# Tuning an antibody against a glyoxalase-like protein

Our target was a glyoxalase-like domain-containing protein from Actinomycetes. The site lay mostly on strands and loops, where acidic side chains sat beside arginines, prolines and other hydrophobic residues.

Target sequence: MSEDQTRPVPADESRVRIGGVVIDANDLDLLTGFWSALLGRPVTRREPEWVSLGPDLALQLVPERRTVKNRIHLDLVADDLERASARAARLGASPVGPLHEDLWQVWQDPEGNEFCLCRS

The binder was an antibody Fv, which began as: VH: EVQLLESGGGLVQPGGSLRLSCAASGFTFDITVMSWVRQAPGKGLEWVSAITFNGSSTYYADSVKGRFTISRDNSKNTLYLQMNSLRAEDTAVYYCAKVDLETWALDFWGQGTLVTVSS VL: DIVMTQSPDSLAVSLGERATINCKSSQSLFSEFKRVDRLAWYQQKPGQPPKLLIYWASTRASGVPDRFSGSGSGTDFTLTISSLQAEDVAVYYCQQYITDVFTFGQGTKVEIK

Predicted complex (target, then binder):
């Protein structure tokens, strides 16, 4: 980042930064296919319970099903919201609620994880 | 106590079919990935297949792909291996094994069931 | 596919002496997710199913005597029995589980010299 001011970290402290987002999946192959296709990101690493979609997004196989609304979600910016929405639906996502102010809408992936599609 | 009890082995002719079962107890089966591993007489271990806890994904060694089908019935705590188009080289002891959720190693194994494919 | 190669194929060691078994993989077994090497060692005594000895290359499974140790990283791994006992006569297998297709080494038979 061009505005980042480099300064030493005190010897007894450690800096924390966001390294990425992990999406929990009950069906890892299904969600990998969905998110890889939606974002145009290839699988960059695969382990039995883990898939990376580049350096900052991954999926993790978990047995726990989603039982409540997500309290964190991704905001995705689309170049063409109508085409992105049609593509998301073909890939297995479902809209949740209305298109707000012709700018953004909440969606769920095939396992109900929430994300927004937003106009750029 | 974890127990894995295989059954369904026996003598079968080439081209025949068998279904193996593995009855599981002593752990939470429906959150556990399960595997089949075989060992031909006098030979080493060969991984055969694995299935995720809800059955959503199945994995096979190339040697059995298209001929074997792994499945599970979580209501009965039972793992299955449907073996079709059997060949002489499928002759082996077939072990049921569980994958440990944290380590992903095969931490418990059954006693095995012998499958013999012979004319 | 990841090829797992053990050496030697067989090994004869005097009681109380050190036994060393090597395992080499064709690709790195290091998990960036778990920050460990996904390499396990199994012991199979005659007439018995395999038993897990070591996971994550160097962690002993519960109940495994401390004379068994695992070491190595990446593609090169070693199982060491620091003082061979009579009950350690077995075939030892390494196994990778970095992918969704598990593979075993061909095995190393350990005998009393």
């Amino acid at each position: 980042m061009s505005e980042d001011q480099t300064r030493p970290v005190p010897a007894d402290e450690s800096r924390v930064r966001i390294g990425g987002v992990v999406i929990d999946a009950n069906d890892l192959d299904l969600l990998t296919g969905f998110w890889s296709a939606l974002l145009g990101r290839p699988v960059t690493r695969r382990e039995p319970e883990w898939v990376s979609l580049g350096p900052d997004l991954a999926l993790q196989l978990v047995p726990e099903r989603r039982t409540v609304k997500n309290r964190i979600h991704l905001d995705l910016v689309a170049d063409d919201l109508e085409r992105a929405s049609a593509r998301a639906a073909r890939l297995g996502a479902s809209p949740v609620g209305p298109l707000h102010e012709d700018l953004w809408q909440v969606w769920q992936d095939p396992e109900g994880n929430e994300f927004c599609l937003c106009r750029s | 106590e974890v127990q894995l009890l295989e059954s369904g082995g026996g003598l079968v002719q080439p081209g025949g079919s068998l279904r193996l079962s593995c009855a599981a107890s002593g752990f939470t089966f429906d959150i556990t990935v399960m595997s089949w591993v075989r060992q031909a007489p006098g030979k080493g271990l060969e991984w055969v297949s694995a299935i995720t806890f809800n059955g959503s994904s199945t994995y096979y060694a190339d040697s059995v792909k298209g001929r074997f089908t792994i499945s599970r019935d979580n209501s009965k705590n039972t793992l299955y291996l449907q073996m079709n188009s059997l060949r002489a080289e499928d002759t082996a002891v077939y072990y049921c094994a569980k994958v440990d959720l944290e380590t992903w190693a095969l931490d418990f194994w059954g006693q095995g069931t012998l499958v013999t494919v012979s004319s | 596919d990841i090829v797992m190669t053990q050496s030697p194929d067989s090994l004869a060691v005097s009681l109380g002496e050190r036994a060393t078994i090597n395992c080499k993989s064709s690709q790195s077994l290091f998990s960036e997710f778990k920050r460990v090497d996904r390499l396990a060692w199994y012991q199979q005594k005659p007439g018995q199913p395999p038993k897990l000895l070591i996971y994550w290359a160097s962690t002993r499974a519960s109940g495994v005597p401390d004379r068994f140790s695992g070491s190595g990283s990446g593609t090169d791994f070693t199982l060491t029995i620091s003082s061979l006992q009579a009950e350690d006569v077995a075939v030892y297998y390494c196994q990778q589980y970095i992918t969704d297709v598990f593979t075993f080494g061909q095995g190393t038979k350990v005998e009393i010299k």

I mark heavy-chain residues H: and light-chain residues L:, and leave target residues unprefixed. Numbering runs sequentially along each chain, not by an antibody scheme.

At the start, the heavy chain covered N26, D27, D29 and L61 through P63, and reached P48 and E49. The light chain faced R45 through W50, along with Q60. Each variant was built on the best design so far, the baseline, and compared with it. Nothing was measured in a lab: every structure and outcome came from computer prediction.

## 1. H:F53N+H:W104F

Carrying H:F53N+H:W104F, the binder was predicted to be severely impaired. H:F53 in CDR-H2 had rested against L61, V62 and P63, and H:W104 in CDR-H3 against P48, E49 and L61. The variant could not be placed reliably on the target. Losing aromatic surface over this hydrophobic patch was a plausible cause, though I could not divide the blame.

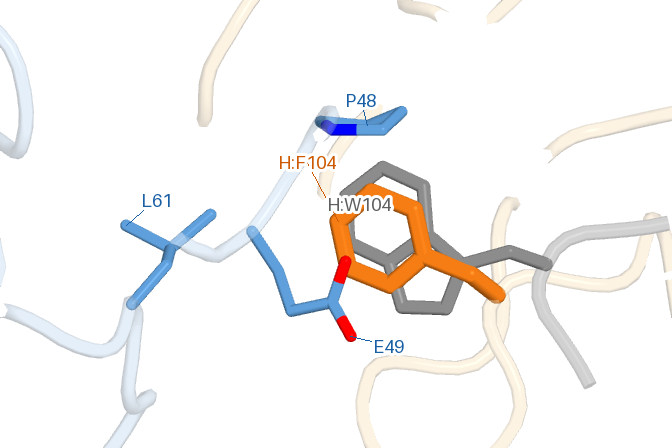
H:W104F beside P48, E49 and L61, with the old side chain gray, the new one orange and target residues blue. In every panel, a dashed line is a polar contact in that particular model; the text follows the consensus of the predictions, so the two can differ.

## 2. L:R38K+L:F102Y

Relative to the baseline, L:R38K+L:F102Y was predicted to bind better, and both mutations were kept. In CDR-L1, lysine preserved arginine's salt bridges to E47 and E49. In CDR-L3, tyrosine only grazed P48, as phenylalanine had. The contacts did not explain the gain.

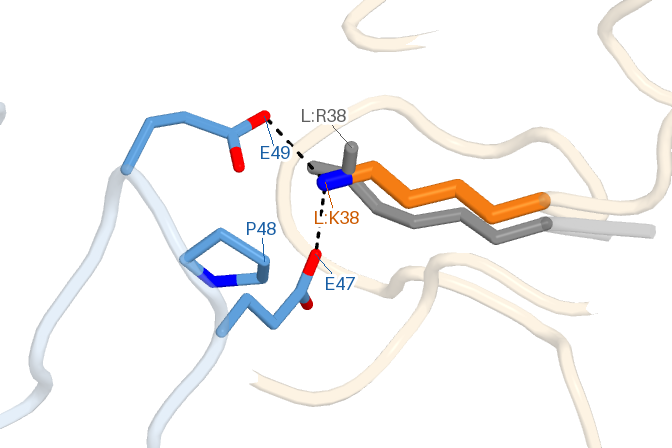
L:R38K beside E47, P48 and E49.

## 3. L:D100W

L:D100W made predicted binding stronger and joined the baseline. This CDR-L3 position gave up a salt bridge with R46 and settled against P48 instead. Aromatic rings stack well on proline, so that packing was apparently worth more than the charge pair.

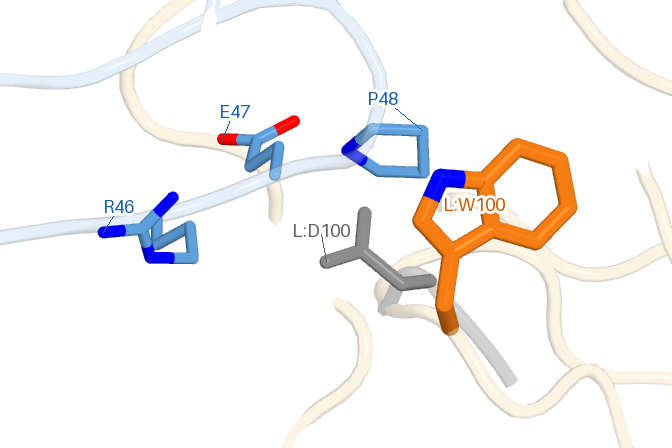
L:D100W with R46, E47 and P48.

## 4. L:F33Y+L:K38S

Our model suggested that L:F33Y+L:K38S hindered recognition, so the baseline stayed. In CDR-L1, tyrosine kept phenylalanine's packing against E49 and W50, reached E47 and hydrogen-bonded to E49. Serine, however, lost the salt bridges to E47 and E49. L:K34 stepped in to pair with E49, but seemingly could not replace a positive charge serving both glutamates.

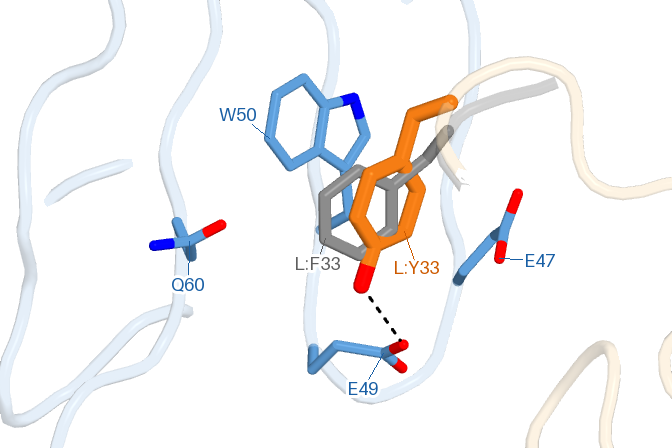
L:F33Y among E47, E49, W50 and Q60.

## 5. H:S56N+H:Y59V+L:Y97G

With H:S56N+H:Y59V+L:Y97G, modelled binding was impaired, and the variant was dropped. In CDR-H2, asparagine only brushed D27, where serine had sat snugly. Valine removed the hydrogen bond from H:Y59 to D29, and H:S57 let go of D29 too. Position L:97 stayed marginal to P48, while H:L101 gained contact with P63. The loosened hold on the aspartates was the likeliest cost.

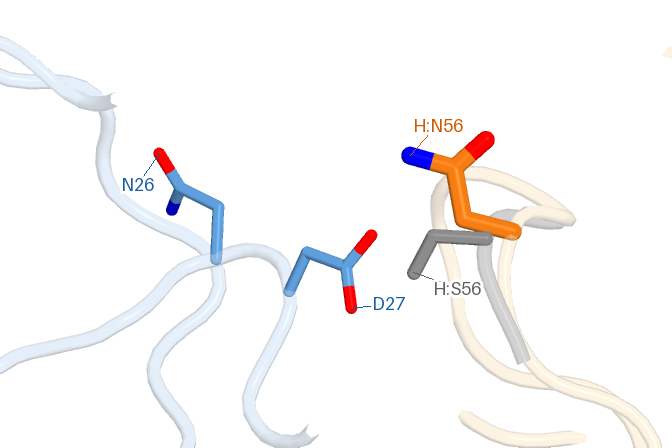
H:S56N next to N26 and D27.

## 6. H:Y59F+L:S31G

Against the baseline, H:Y59F+L:S31G was expected to bind worse and was set aside. Each mutation removed a hydroxyl that had bonded to a carboxylate: H:Y59 to D29, and L:S31, in CDR-L1, to E47. New hydrogen bonds involving backbone atoms linked L:F30 to R45, L:E32 to E47 and L:W100 to P48, but apparently did not compensate.

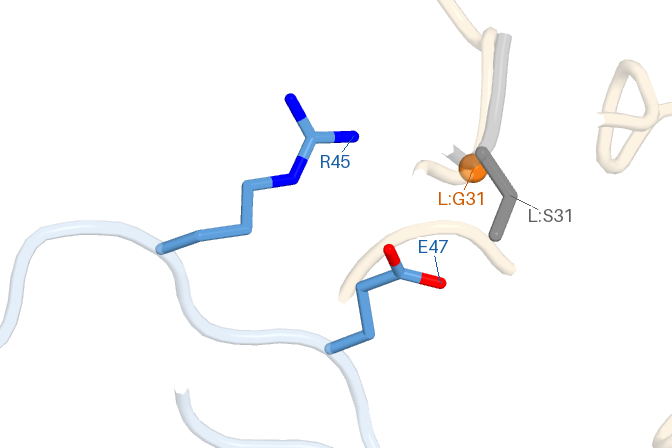
L:S31G near R45 and E47.

## 7. H:V33T+H:V99I+H:L101R

H:V33T+H:V99I+H:L101R strengthened computed binding and became the baseline. Neither H:33 in CDR-H1 nor the two CDR-H3 positions touched the target steadily, before or after, so direct contacts offered no explanation. Arginine may have suited the acidic surface from a distance, or the loops may have been better supported.

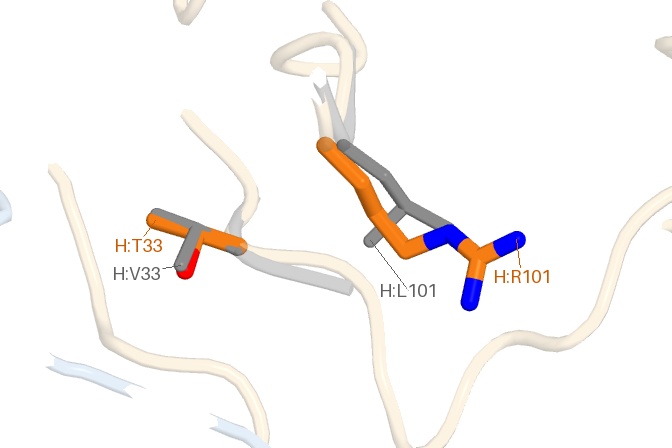
H:L101R and H:V33T, with no target residue near enough to draw.

## 8. H:Y59F+L:S31I+L:I98P

The model indicated that H:Y59F+L:S31I+L:I98P greatly hindered recognition, and it was discarded. No trustworthy complex emerged. The mutations removed the hydroxyls serving D29 and E47 and replaced the isoleucine lying against E47. Proline may also have distorted CDR-L3.

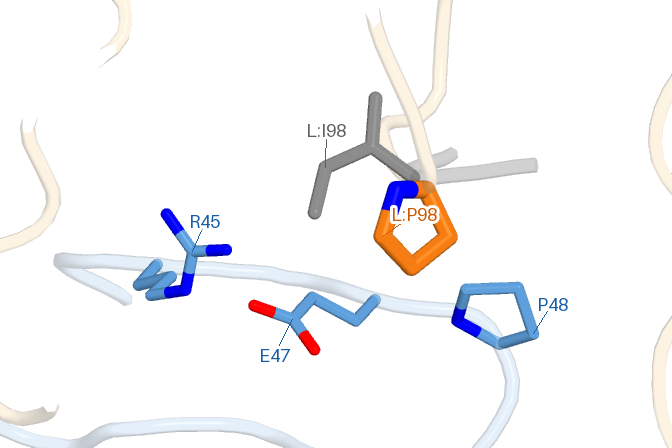
L:I98P with R45, E47 and P48.

## 9. H:I31N+H:S57T+L:F30Q

Carrying H:I31N+H:S57T+L:F30Q, the binder lost predicted affinity, and the baseline held. H:N31 in CDR-H1 still met P63, and L:Q30 kept the backbone hydrogen bond to R45. But threonine lost serine's bond to D29, H:Y59 lost its own, and L:F33 slipped off E49. Although L:E32 gained bonds to E47 and S52, I suspected that threonine's extra methyl had upset the arrangement around D29.

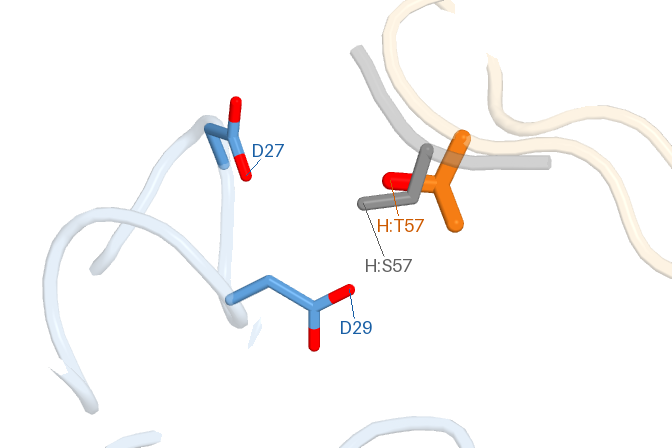
H:S57T beside D27 and D29.

## 10. H:I31T+L:K38R

Compared with the baseline, H:I31T+L:K38R was predicted to bind about the same and was not adopted. Threonine still lay against P63, and arginine still bridged E47 and E49, though H:F53 lost a contact with N26. Either positive side chain seemed serviceable at L:38.

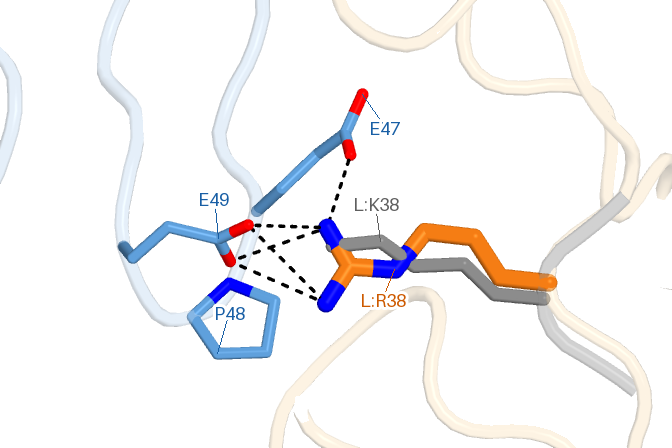
L:K38R with E47, P48 and E49.

## 11. H:I31F+L:Y102V

H:I31F+L:Y102V made essentially no difference to modelled binding, leaving the baseline in place. Phenylalanine kept the P63 contact and extended to E64, while valine lost the packing that L:Y102 had by now established against P48. A gain may have cancelled a loss, or neither mattered much.

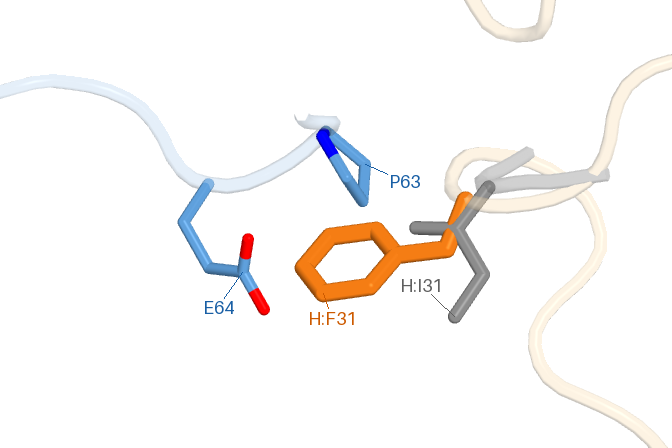
H:I31F near P63 and E64.

## 12. L:S31D+L:F33L+L:K38G

Our model suggested that L:S31D+L:F33L+L:K38G badly hindered recognition, and it went no further. Its position on the target was uncertain, so I could reason only from the old contacts. Aspartate put a negative charge where serine had bonded to E47, glycine removed the partner of E47 and E49, and leucine replaced the ring against E49, W50 and Q60. CDR-L1 probably no longer complemented this acidic patch.

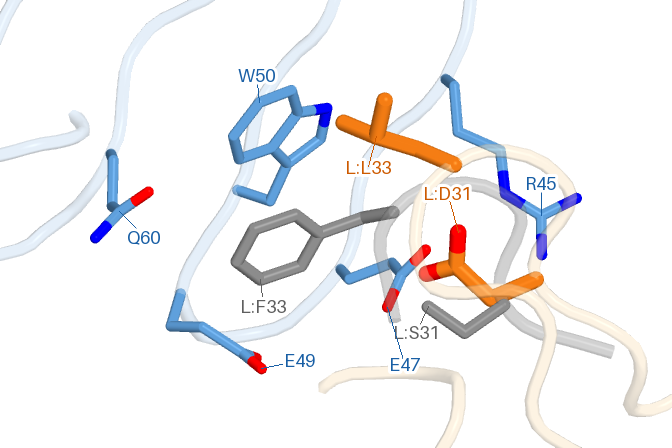
L:F33L and L:S31D laid onto the earlier design's pose, with R45, E47, E49, W50 and Q60.

## 13. L:W100D+L:Y102F

With L:W100D+L:Y102F, which restored two starting residues, computed binding was impaired, so tryptophan and tyrosine stayed. Both had pressed against P48. Their replacements only skimmed it, and aspartate did not recover its salt bridge with R46. H:R101 picked up P63, yet the result again pointed to the value of covering P48.

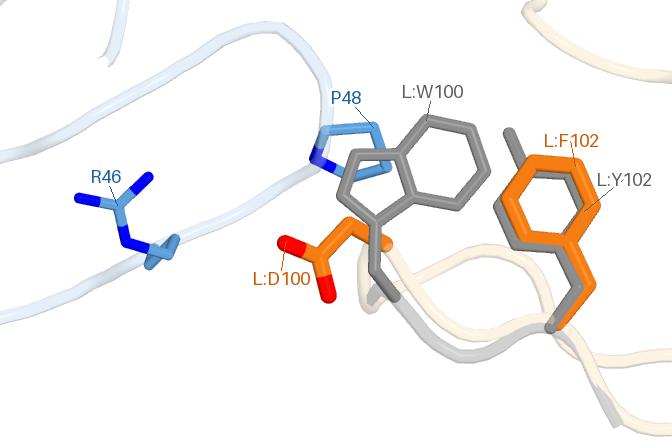
L:W100D and L:Y102F beside R46 and P48.

## 14. L:F30M

Relative to the baseline, L:F30M was expected to bind about equally well and was not kept. This CDR-L1 position hydrogen-bonded to R45 through its backbone before and after, which probably explained why the side chain mattered little.

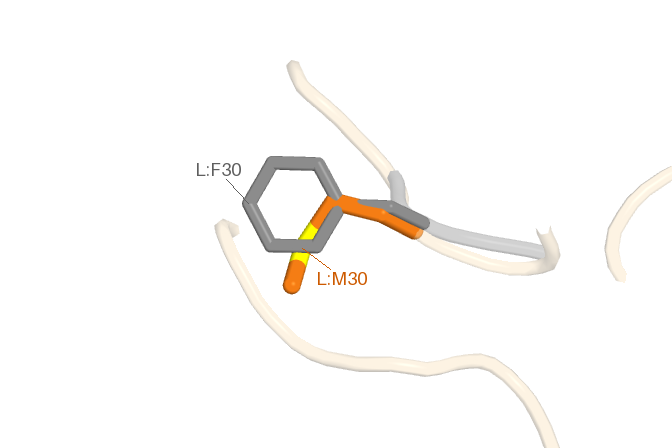
L:F30M, with no target residue close enough to show.

## 15. H:S56V+L:S31P+L:E32A

H:S56V+L:S31P+L:E32A made predicted binding weaker and was dropped. Valine maintained contact with D27. Alanine engaged more closely than glutamate had, nestling against R45 and W50 with a backbone hydrogen bond to E47. Proline, though, lost serine's bond to E47, and L:F33 came away from E49. Those losses plausibly outweighed the gains.

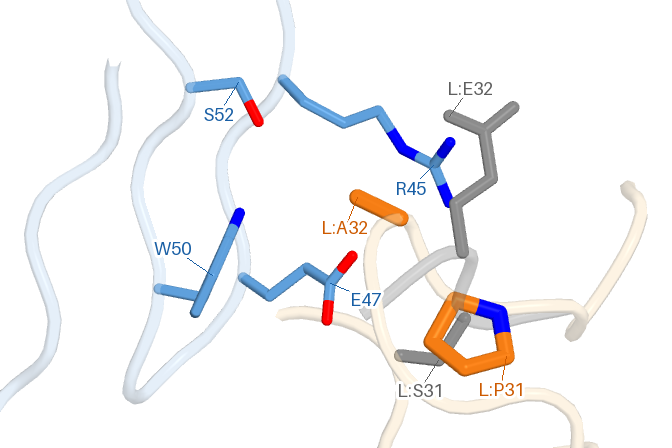
L:E32A and L:S31P among R45, E47, W50 and S52.

## 16. H:I31A+L:S31N+L:Y102L

In the model, H:I31A+L:S31N+L:Y102L sharply hindered recognition, and the baseline stood. Alanine still met P63, now joined by H:R101, and asparagine both hydrogen-bonded to E47 and leaned on it. Leucine lost tyrosine's contact with P48, and L:F33 lost E49. Since valine at L:102 had also given up P48 without a net penalty, the contacts did not readily explain so large a drop.

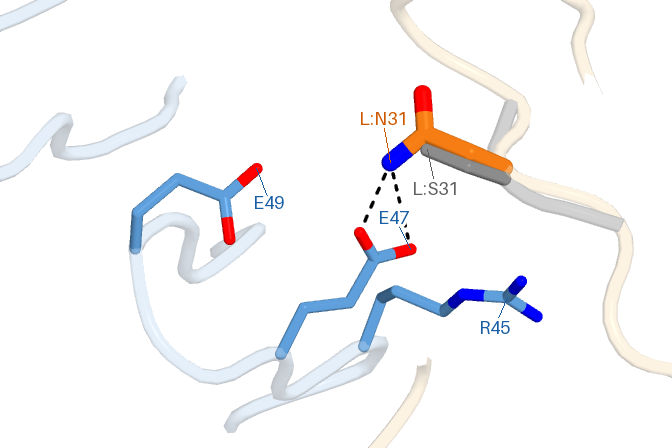
L:S31N near R45, E47 and E49.

## 17. H:S56D+L:E32R

Carrying H:S56D+L:E32R, the binder was predicted to be impaired, and neither mutation was retained. Aspartate lay against D27 as serine had, but brought negative charges together. Arginine, replacing a glutamate that only grazed R45 and E47, pressed its positive charge close to R45. Repulsion at either place could have accounted for the loss.

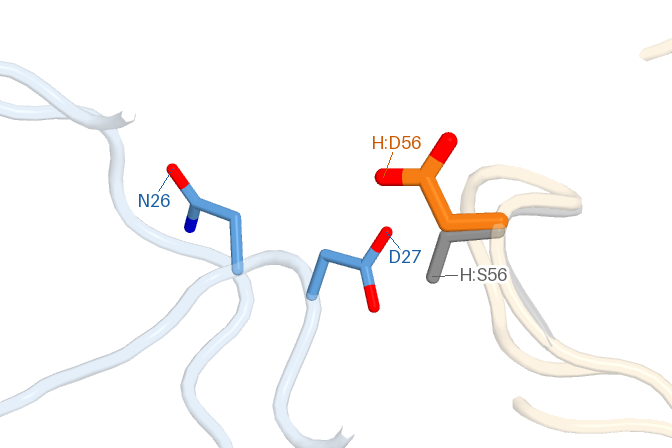
H:S56D beside N26 and D27.

## What this target wanted

The best design came from variant 7 and carried H:V33T+H:V99I+H:L101R+L:R38K+L:D100W+L:F102Y. It was predicted to bind far better than the start, with a confidently modelled interface.

Final sequence: VH: EVQLLESGGGLVQPGGSLRLSCAASGFTFDITTMSWVRQAPGKGLEWVSAITFNGSSTYYADSVKGRFTISRDNSKNTLYLQMNSLRAEDTAVYYCAKIDRETWALDFWGQGTLVTVSS VL: DIVMTQSPDSLAVSLGERATINCKSSQSLFSEFKRVDKLAWYQQKPGQPPKLLIYWASTRASGVPDRFSGSGSGTDFTLTISSLQAEDVAVYYCQQYITWVYTFGQGTKVEIK

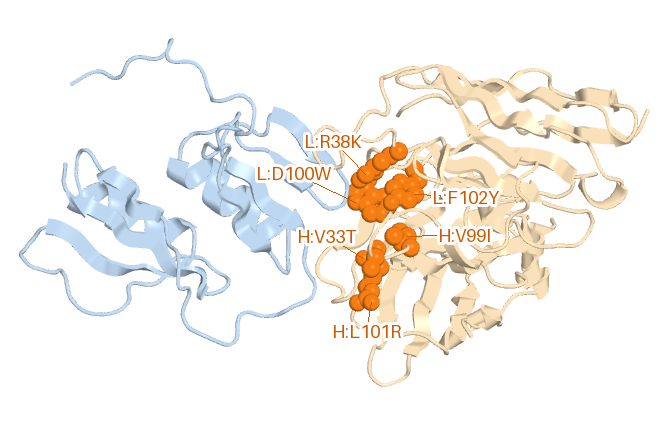
The whole final complex, with the target pale blue, the binder pale orange and side chains that differ from the start as orange spheres.

So what should you take away? The predictions favored aromatic cover for the target's prolines and their neighbors: H:F53 over L61 through P63, H:W104 and L:W100 around P48 with L:Y102 alongside, and L:F33 against E49 and W50. Of these, only the benefit of L:W100 was isolated by a single mutation.

For the acidic residues, they favored lysine or arginine at L:38 facing E47 and E49, serine at L:31 for E47, and the hydroxyls of H:S57 and H:Y59 for D29. Every variant replacing L:S31 fared worse, although each carried other mutations. H:31 and L:30 appeared more tolerant, and one gain came from positions with no steady target contact.

The predictions argued against shrinking the heavy chain's aromatic anchors, removing the charge at L:38, stripping hydrogen-bond donors from around D29 and E47, and placing like charges beside D27 or R45.